# Reading the interface of an endolysin minibinder

Target, an endolysin: MKTVNKKIIKEFEGLRLEAYKCPADVWTIGYGHTRAVVPGDVITEKEAEAFLSEDVEDAEDAVNAYVDVKLNQNQFDALVSFVYNLGAGNFRSSTLLRKLNAGDYLGAANEFKRWNKSGGVTLNGLVRRRAAEANLFIGACYE

Starting binder, 81 residues: RERLPDDELNRLFQRMLRDTTRAGMSPAAQRAAFEAFLAEHVLDDDDERLARLARRFDYFMSFSPEAQENFLEAVRDHIDR

A model of the two together, with the target as the first chain:
């Protein structure tokens, strides 16, 4: 499957046209792009979109590879946003994935909210993001 | 007798949620149907499954009616396979 709705990723990653250090001390640009970013890098909005489209492919590949059950487009887009933020490794080992692959769609939906911490500290931005992803997964449109 | 595989139990549970919601059952009638579902499909001493499905039921019942219908449509192919 391929992502149709990237609005959650764009909202919560935000757009930065100049390289900056994220809270994890990683050089970042665009919509959360980190590969080959150096201090002083500057990009256009068009380049930020190109990076996002490329970066989303890795998350799409992980969802397509690890999910063993049928997904509709909203469920797929929600999982891609989740994997984009968490990384494929954390997704692969998650209780969310285990529940989803057991056909427990409700259980999987309720797992998003558990992923709200960085360094042991609950971040309000992650709380909001997980709620948006859970809502998209259960069939609400994200606008 | 034999314990259902998790995927079959989850499919039947989510089908019960659809059938009772689309029948227009009151929340009290849906809970009675859920209790009957547990008696039919889950062993009396399987405390993990009893507790887990109770949490799933409460979670679904916390949805707005619109969100309930959206979720049931999202999983339709799974519960009708």
């Amino acid at each position: 499957m391929k992502t149709v709705n990237k609005k959650i990723i764009k909202e919560f990653e935000g757009l930065r046209l100049e390289a900056y250090k994220c809270p994890a001390d990683v050089w970042t640009i665009g919509y959360g792009h980190t590969r080959a970013v150096v201090p002083g890098d500057v990009i256009t909005e068009k380049e930020a979109e190109a990076f996002l489209s490329e970066d989303v492919e890795d998350a799409e590949d992980a969802v397509n590879a690890y999910v063993d059950v049928k997904l509709n487009q909203n469920q797929f887009d929600a999982l891609v946003s989740f994997v984009y933020n968490l990384g494929a490794g954390n997704f692969r080992s998650s209780t969310l994935l285990r529940k989803l692959n057991a056909g427990d769609y409700l259980g999987a939906a309720n797992e998003f909210k558990r992923w709200n911490k960085s360094g042991g500290v609950t971040l309000n931005g992650l709380v909001r993001r997980r709620a948006a992803e859970a809502n998209l997964f259960i069939g609400a449109c994200y606008e | 007798r034999e314990r259902l595989p998790d995927d079959e139990l989850n499919r039947l549970f989510q089908r019960m949620l659809r059938d009772t919601t689309r029948a227009g059952m009151s929340p009290a009638a849906q809970r009675a149907a859920f209790e009957a579902f547990l008696a039919e499909h889950v062993l009396d001493d399987d405390d993990e499954r009893l507790a887990r499905l109770a949490r799933r039921f409460d979670y679904f019942m916390s949805f707005s009616p619109e969100a309930q219908e959206n979720f049931l449509e999202a999983v339709r192919d799974h519960i009708d396979r």

The binder's first, third and fourth helices face a site built from target residues Ala102 to Asn110, along with Ile138 and Gly139. All structures and binding effects here come from scoring computer models, not from measurement.

Each variant is compared with its parent, the best design so far. Residues belong to the binder unless labelled as the target's.

## Variant 1

Q: Asp7 grazes target Ala102, Leu12 has no steady partner, and His78 rests on target Gly103 and Tyr105. What do Asp7Gln, Leu12Arg and His78Phe do?

A: The predicted effect is positive, and all three carry forward. Gln7 hydrogen-bonds to the backbone of target Asn101 and settles against Ala102. Phe78 covers the same residues as histidine with a more hydrophobic ring, while Arg12 stays off the interface. Either interface swap could account for the gain.

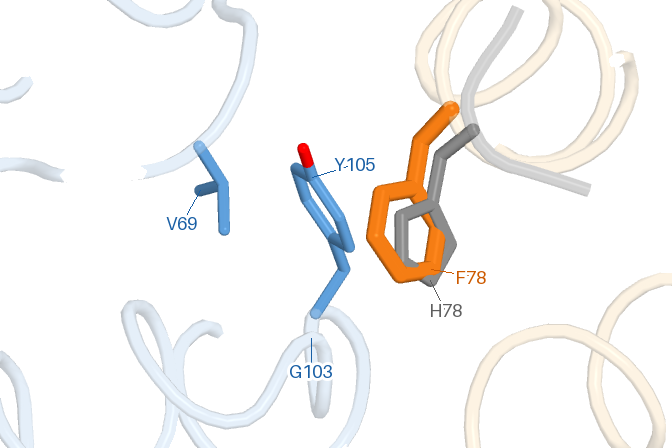
His78Phe beside target Val69, Gly103 and Tyr105, with the old side chain gray, the new one orange and target residues blue. In every panel, a dashed line is a polar contact in that particular model; the text goes by what most predictions agree on, which may be fewer bonds.

## Variant 2

Q: Gln7 bonds to target Asn101, Phe60 touches target Leu106, Phe71 lies against target Tyr105, Leu106 and Ile138, and Ala74's backbone bonds to target Gln75. How do Gln7Arg, Phe60Trp, Phe71Tyr and Ala74Asp fare?

A: They are predicted to be very harmful, leaving no reliable binding arrangement. Larger rings and a new charge may disturb the hydrophobic centre, but no single swap can be blamed.

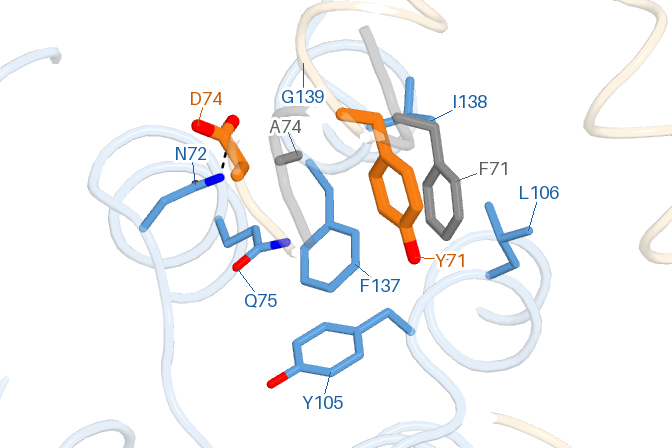
Phe71Tyr and Ala74Asp near target Gln75, Tyr105, Leu106 and Ile138.

## Variant 3

Q: Arg56 forms a salt bridge with target Asp104 and lies along Leu106 and Gly107. Phe71 and Val75 touch target Tyr105, and Ala74 bonds to target Gln75. What follows from Arg56Phe, Phe71Gln, Ala74His and Val75Phe?

A: This variant is far inferior by the score, and its placement is uncertain. Removing both the salt bridge and a central ring is a plausible cause.

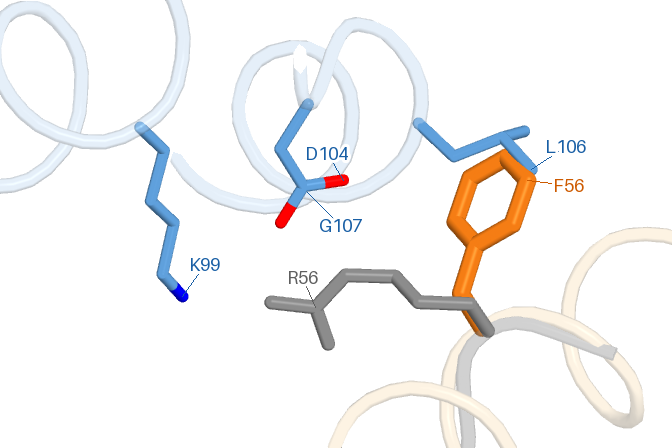
Arg56Phe, laid onto the parent's pose, near target Lys99, Asp104, Leu106 and Gly107.

## Variant 4

Q: Arg56 pairs with target Asp104 but also sits near the like-charged target Lys99. What does Arg56His do alone?

A: The modelled interaction gets much weaker. His56 still touches target Leu106 and Gly107 but loses Asp104, and a new salt bridge from Asp77 to target Lys70 does not compensate. Position 56 probably needs some polar link to that aspartate.

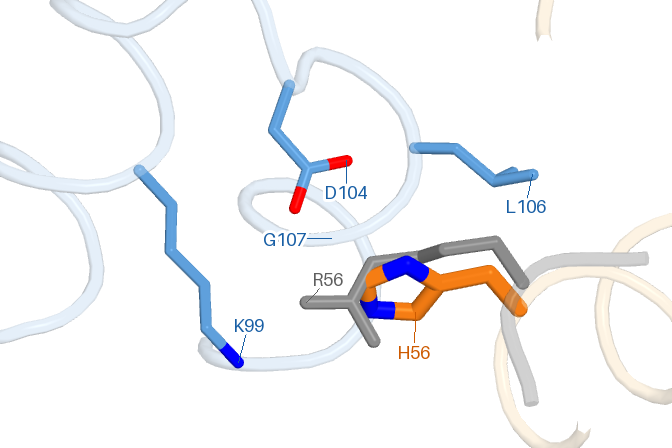
Arg56His near target Lys99, Asp104, Leu106 and Gly107.

## Variant 5

Q: Arg52 brushes target Asp104, Phe71 contacts target Tyr105, Leu106 and Ile138, and Ala74 bonds to target Gln75. What about Arg52Glu, Phe71Trp and Ala74Ser?

A: The predicted effect is strongly negative. Glu52 gains a salt bridge to target Lys99 but approaches the like-charged Asp104, and Ser74 bonds to target Gln75. Trp71 loses target Tyr105 and the backbone bond to Ile138, while Phe60 leaves target Leu106. The larger ring may be prying the central contacts apart.

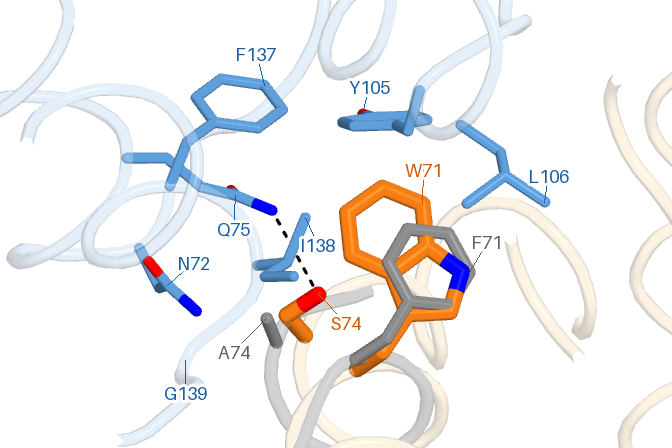
Phe71Trp and Ala74Ser near target Gln75, Tyr105, Leu106 and Ile138.

## Variant 6

Q: Arg56, Tyr59 and Phe60 all touch target Leu106, and Phe78 rests on target Gly103 and Tyr105. What comes of Arg56Ala, Tyr59Val, Phe60Tyr and Phe78Tyr?

A: Together they are predicted to be highly harmful, and no dependable complex emerges. The shorter residues at 56 and 59 probably uncover target Leu106, and alanine cannot bond to Asp104.

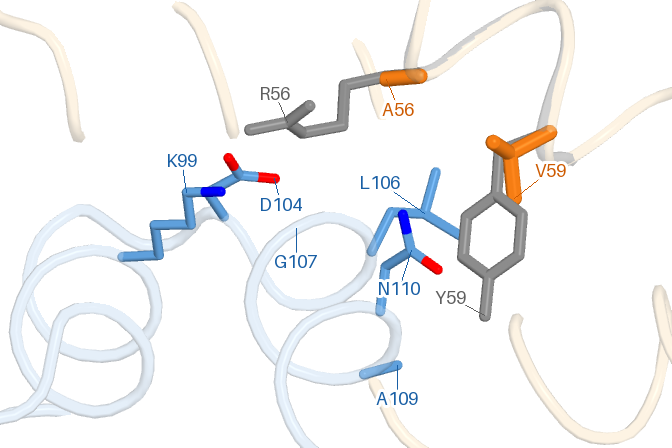
Arg56Ala and Tyr59Val, laid onto the parent's pose, near target Asp104, Leu106 and Asn110.

## Variant 7

Q: Gln14 hydrogen-bonds to the backbone of target Gly103 and Tyr105. What is the effect of Gln14Leu?

A: The swap is predicted to be helpful and joins the parent. Leu14 only skims target Gly103, Tyr105 and Leu106, while Asp77 comes to rest against target Lys70. These contacts do not readily explain the gain. Perhaps leucine suits the hydrophobic surroundings or steadies the first helix.

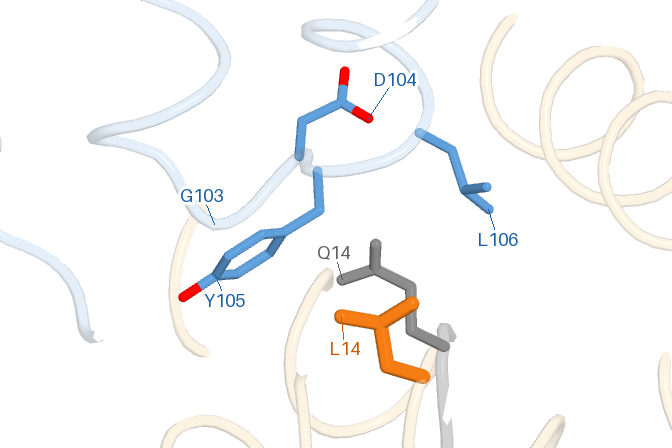
Gln14Leu beside target Gly103, Asp104, Tyr105 and Leu106.

## Variant 8

Q: Phe13 grazes target Leu106, Tyr59 lies against target Leu106 and Asn110, and Ala74 lightly meets target Asn72 and Gln75. How do Phe13Glu, Tyr59Val and Ala74His perform?

A: By the score they are far inferior, with no trustworthy docking. Two aromatic rings near target Leu106 disappear and a charge arrives, which could damage both the interface and the binder's fold.

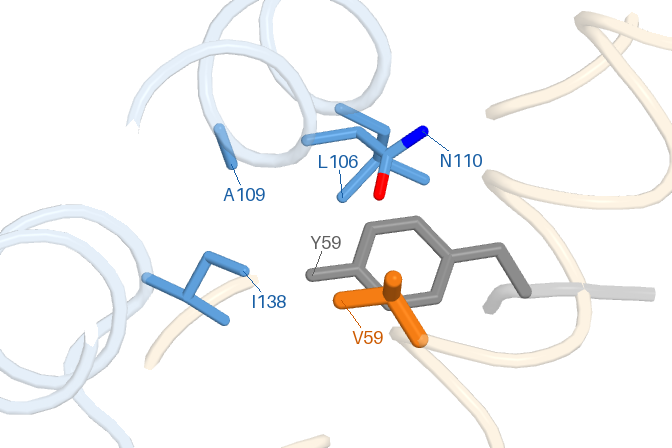
Tyr59Val near target Leu106, Ala109, Asn110 and Ile138.

## Variant 9

Q: Asp6 brushes target Ala102, Arg56 pairs with target Asp104, Phe71 covers target Tyr105, Leu106 and Ile138, and Ala74 skims target Gln75. What do Asp6Leu, Arg56Gln, Phe71Met and Ala74Lys bring?

A: The predicted effect is heavily negative, and the binder's position is unresolved. Flexible methionine may replace a flat ring poorly, and lysine may crowd position 74, though neither is tested alone.

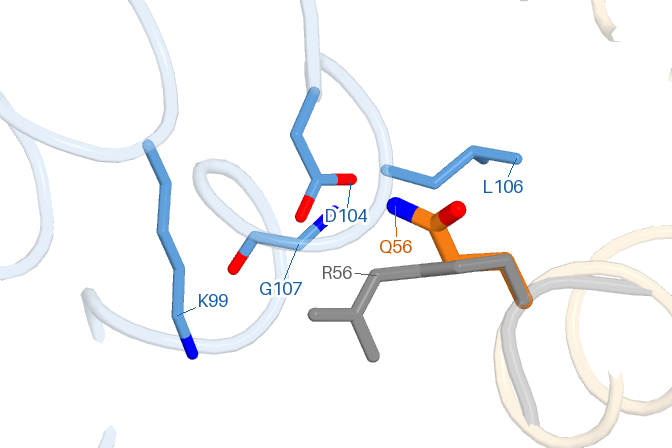
Arg56Gln, laid onto the parent's pose, near target Lys99, Asp104, Leu106 and Gly107.

## Variant 10

Q: Arg56 pairs with target Asp104, Ala74 grazes target Asn72 and Gln75, and Phe78 covers target Val69, Gly103 and Tyr105. What happens with Arg56Asn, Ala74Asn and Phe78Glu?

A: The set is predicted to be very harmful and yields no convincing pose. Putting a carboxylate on the largely nonpolar patch under position 78 is one likely cost.

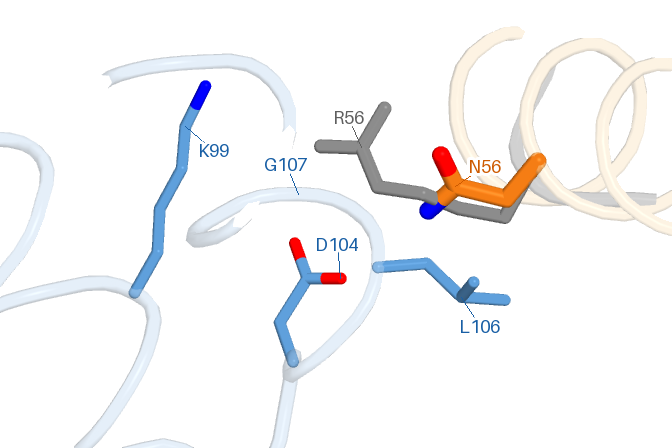
Arg56Asn, laid onto the parent's pose, near target Lys99, Asp104, Leu106 and Gly107.

## Variant 11

Q: Arg56 again pairs with target Asp104, Ala74 skims target Gln75, and Glu69 and Arg81 have no steady partners. What do Arg56Asn, Glu69Arg, Ala74Gly and Arg81Gln do?

A: The modelled interaction gets stronger, and all four swaps enter the parent. Asn56 hydrogen-bonds to target Asp104 and touches Leu106, without a positive charge near Lys99. Gly74's backbone bonds to target Gln75, Gln81 brushes target Lys70, and Tyr59 reaches target Ala109. Arg69 stays clear.

Glycine may allow a closer approach, but the credit cannot be divided. Since variant 10 also had Asn56, its loss probably came from position 74 or 78.

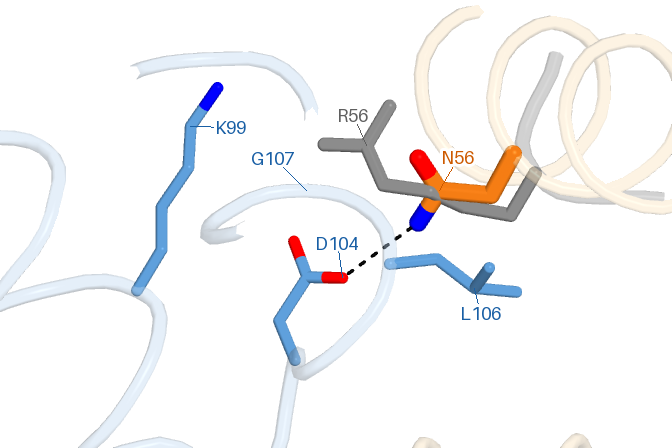
Arg56Asn near target Lys99, Asp104, Leu106 and Gly107.

## Variant 12

Q: Asn10 bonds to the backbone of target Ala102, Phe60 touches target Leu106, and Gly74 bonds to target Gln75. How do Asn10His, Phe60Val and Gly74Thr compare?

A: The variant is inferior by the score. His10 stays against target Gly103 and Asp104 but loses the hydrogen bond. Val60 still reaches target Leu106, and Thr74 touches target Asn72 and bonds to Gln75. Elsewhere Asp6 and Gln7 gain contact with target Ala102, while Asn70 lets go of target Gly139, suggesting an unfavorable shift of the binder.

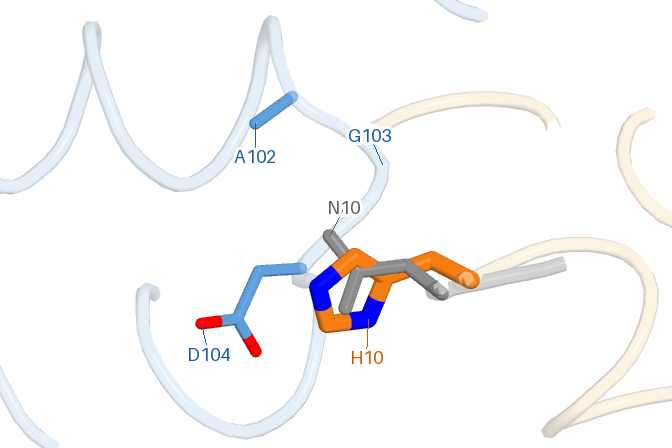
Asn10His beside target Ala102, Gly103 and Asp104.

## Variant 13

Q: Phe71 and Phe78 both meet target Tyr105, and Asp77 leans on target Lys70. What results from Phe71Arg, Asp77Pro and Phe78Leu?

A: A large negative effect is predicted, with no settled placement. Arginine brings charge into a hydrophobic contact, proline may bend the fourth helix, and leucine offers less flat surface. Any of these could contribute.

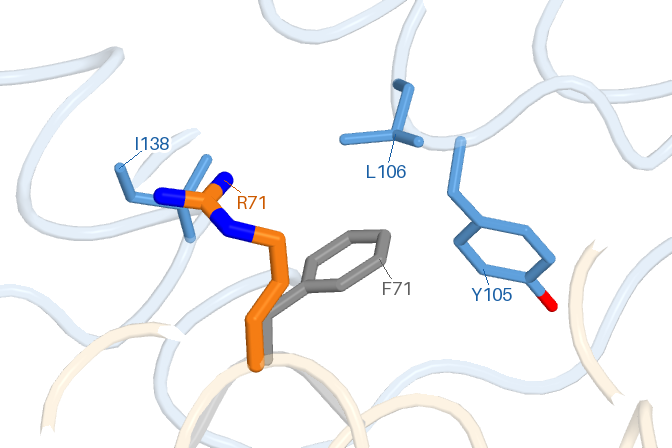
Phe71Arg, laid onto the parent's pose, near target Tyr105, Leu106 and Ile138.

## Variant 14

Q: Leu14 skims target Leu106, while Phe63, in a loop, and Phe71 both cover target Leu106 and Ile138. What do Leu14Ala, Phe63Ser and Phe71Asn do?

A: They are predicted to be severely harmful, and the complex cannot be modelled reliably. All three side chains shrink and two turn polar, probably stripping the hydrophobic cover from those target residues.

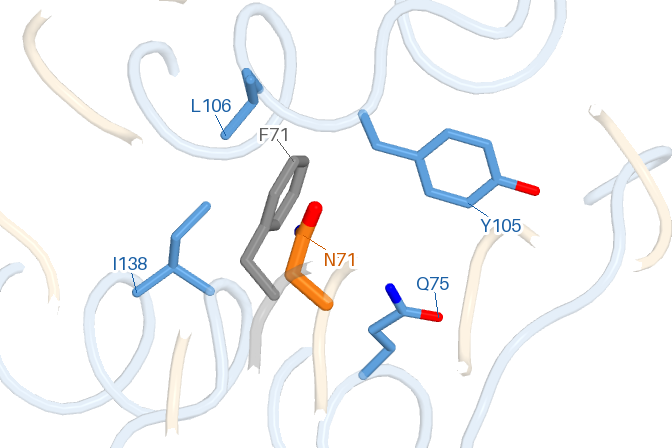
Phe71Asn near target Gln75, Tyr105, Leu106 and Ile138.

## Variant 15

Q: Asp6, Phe13 and Gln81 lightly touch target Ala102, Leu106 and Lys70 respectively, and Phe71 sits against target Tyr105, Leu106 and Ile138. What follows from Asp6Glu, Phe13Tyr, Phe71Tyr and Gln81Asn?

A: The modelled interaction becomes far weaker. Tyr71 keeps its contacts and adds a hydrogen bond to the backbone of target Leu106, but Phe60 and Tyr13 lose that leucine. Asn81 loses its partner, and Glu6 changes little. The added hydroxyls may disrupt the packing more than the new bond repays.

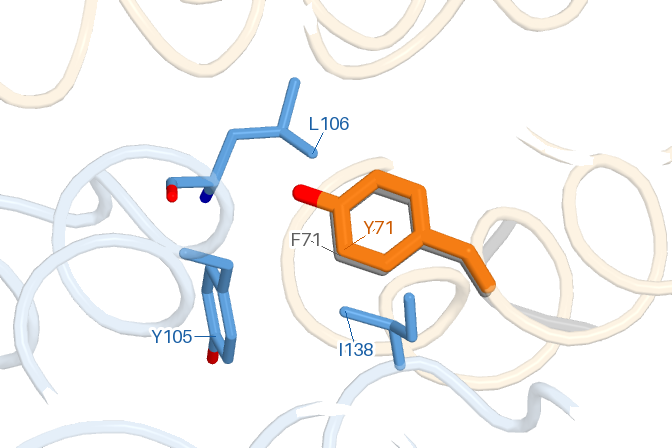
Phe71Tyr near target Tyr105, Leu106 and Ile138.

## Variant 16

Q: Leu14 grazes target Gly103, Tyr105 and Leu106, Phe78 covers target Val69, Gly103 and Tyr105, and Asp80 has no steady partner. How do Leu14Tyr, Phe78Glu and Asp80Glu fare?

A: The score ranks this variant far inferior. Tyr14 bonds to the backbone of target Gly103 and Tyr105, but Glu78 keeps only a faint contact with Tyr105, and Gln7 loses target Asn101 and Ala102. Glu80 remains free. Lost packing at 78 and a displaced first helix are plausible causes.

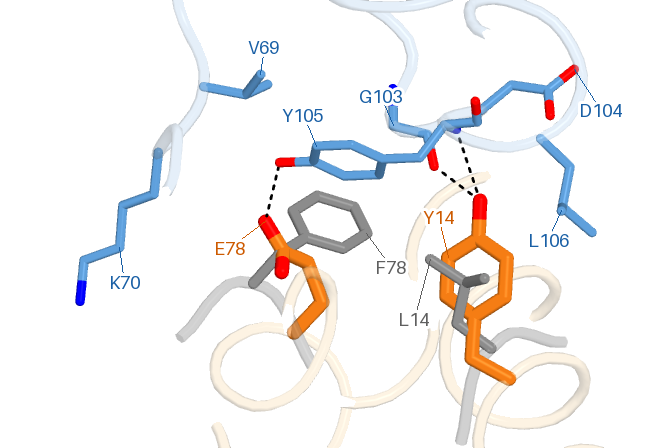
Leu14Tyr and Phe78Glu near target Val69, Gly103, Tyr105 and Leu106.

## Variant 17

Q: Asn56 hydrogen-bonds to target Asp104 and touches Leu106. What does Asn56Phe do alone?

A: Its predicted effect is sharply negative. Phe56 lies against target Asp104, Leu106 and Gly107 but offers no hydrogen bond. Tyr59 loses target Ala109, and Gly74 loses its bond to target Gln75. As with histidine, a ring apparently cannot replace a polar link to the aspartate.

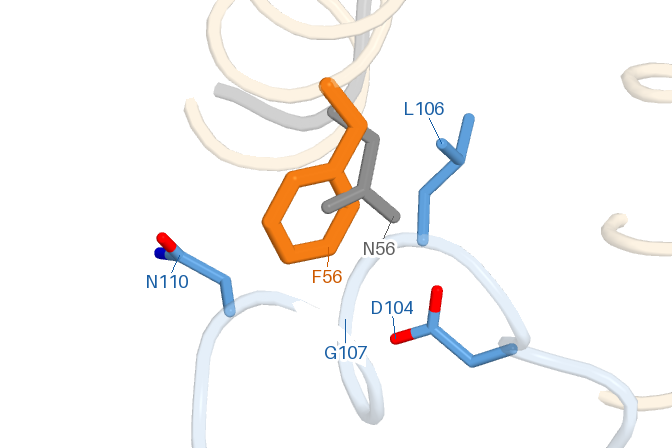
Asn56Phe near target Asp104, Leu106, Gly107 and Asn110.

## What this target wants

The best design is variant 11, which carries Asp7Gln, Leu12Arg, Gln14Leu, Arg56Asn, Glu69Arg, Ala74Gly, His78Phe and Arg81Gln. It is far superior to the start by the score, and its predicted interface is confident.

Final binder: RERLPDQELNRRFLRMLRDTTRAGMSPAAQRAAFEAFLAEHVLDDDDERLARLARNFDYFMSFSPEAQRNFLEGVRDFIDQ

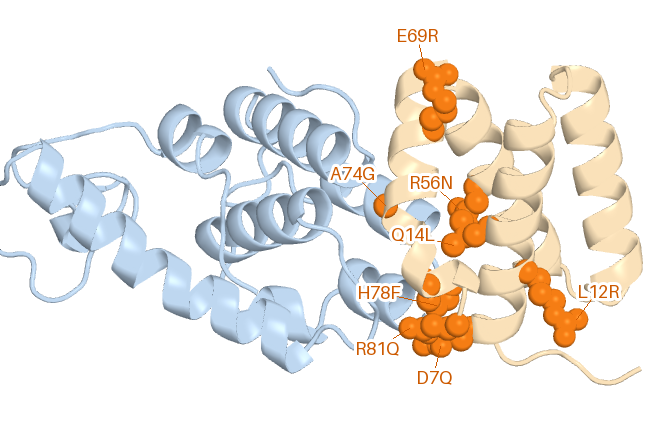
The whole final complex, with the target pale blue, the binder pale orange and side chains that differ from the start as orange spheres.

The predictions favor a hydrophobic cover over target Tyr105, Leu106 and Ile138, supplied by Tyr59, Phe60, Phe63, Phe71, Val75 and Phe78, with Leu14 at the edge. Every variant replacing Phe71 is predicted to be much weaker, although each also carries other swaps.

Around that centre they favor polar side chains with specific partners. Gln7, Asn10 and Asn70 bond to the backbone of target Asn101, Ala102 and Gly139 respectively. Position 56 does best with a donor to target Asp104, such as asparagine or arginine, and position 74 with glycine or alanine beside target Gln75.

The predictions argue against rings at 56 and, less directly, against bulk at 74 and charged or smaller residues in the aromatic cluster. They also discourage adding hydrogen bonds at the expense of hydrophobic packing.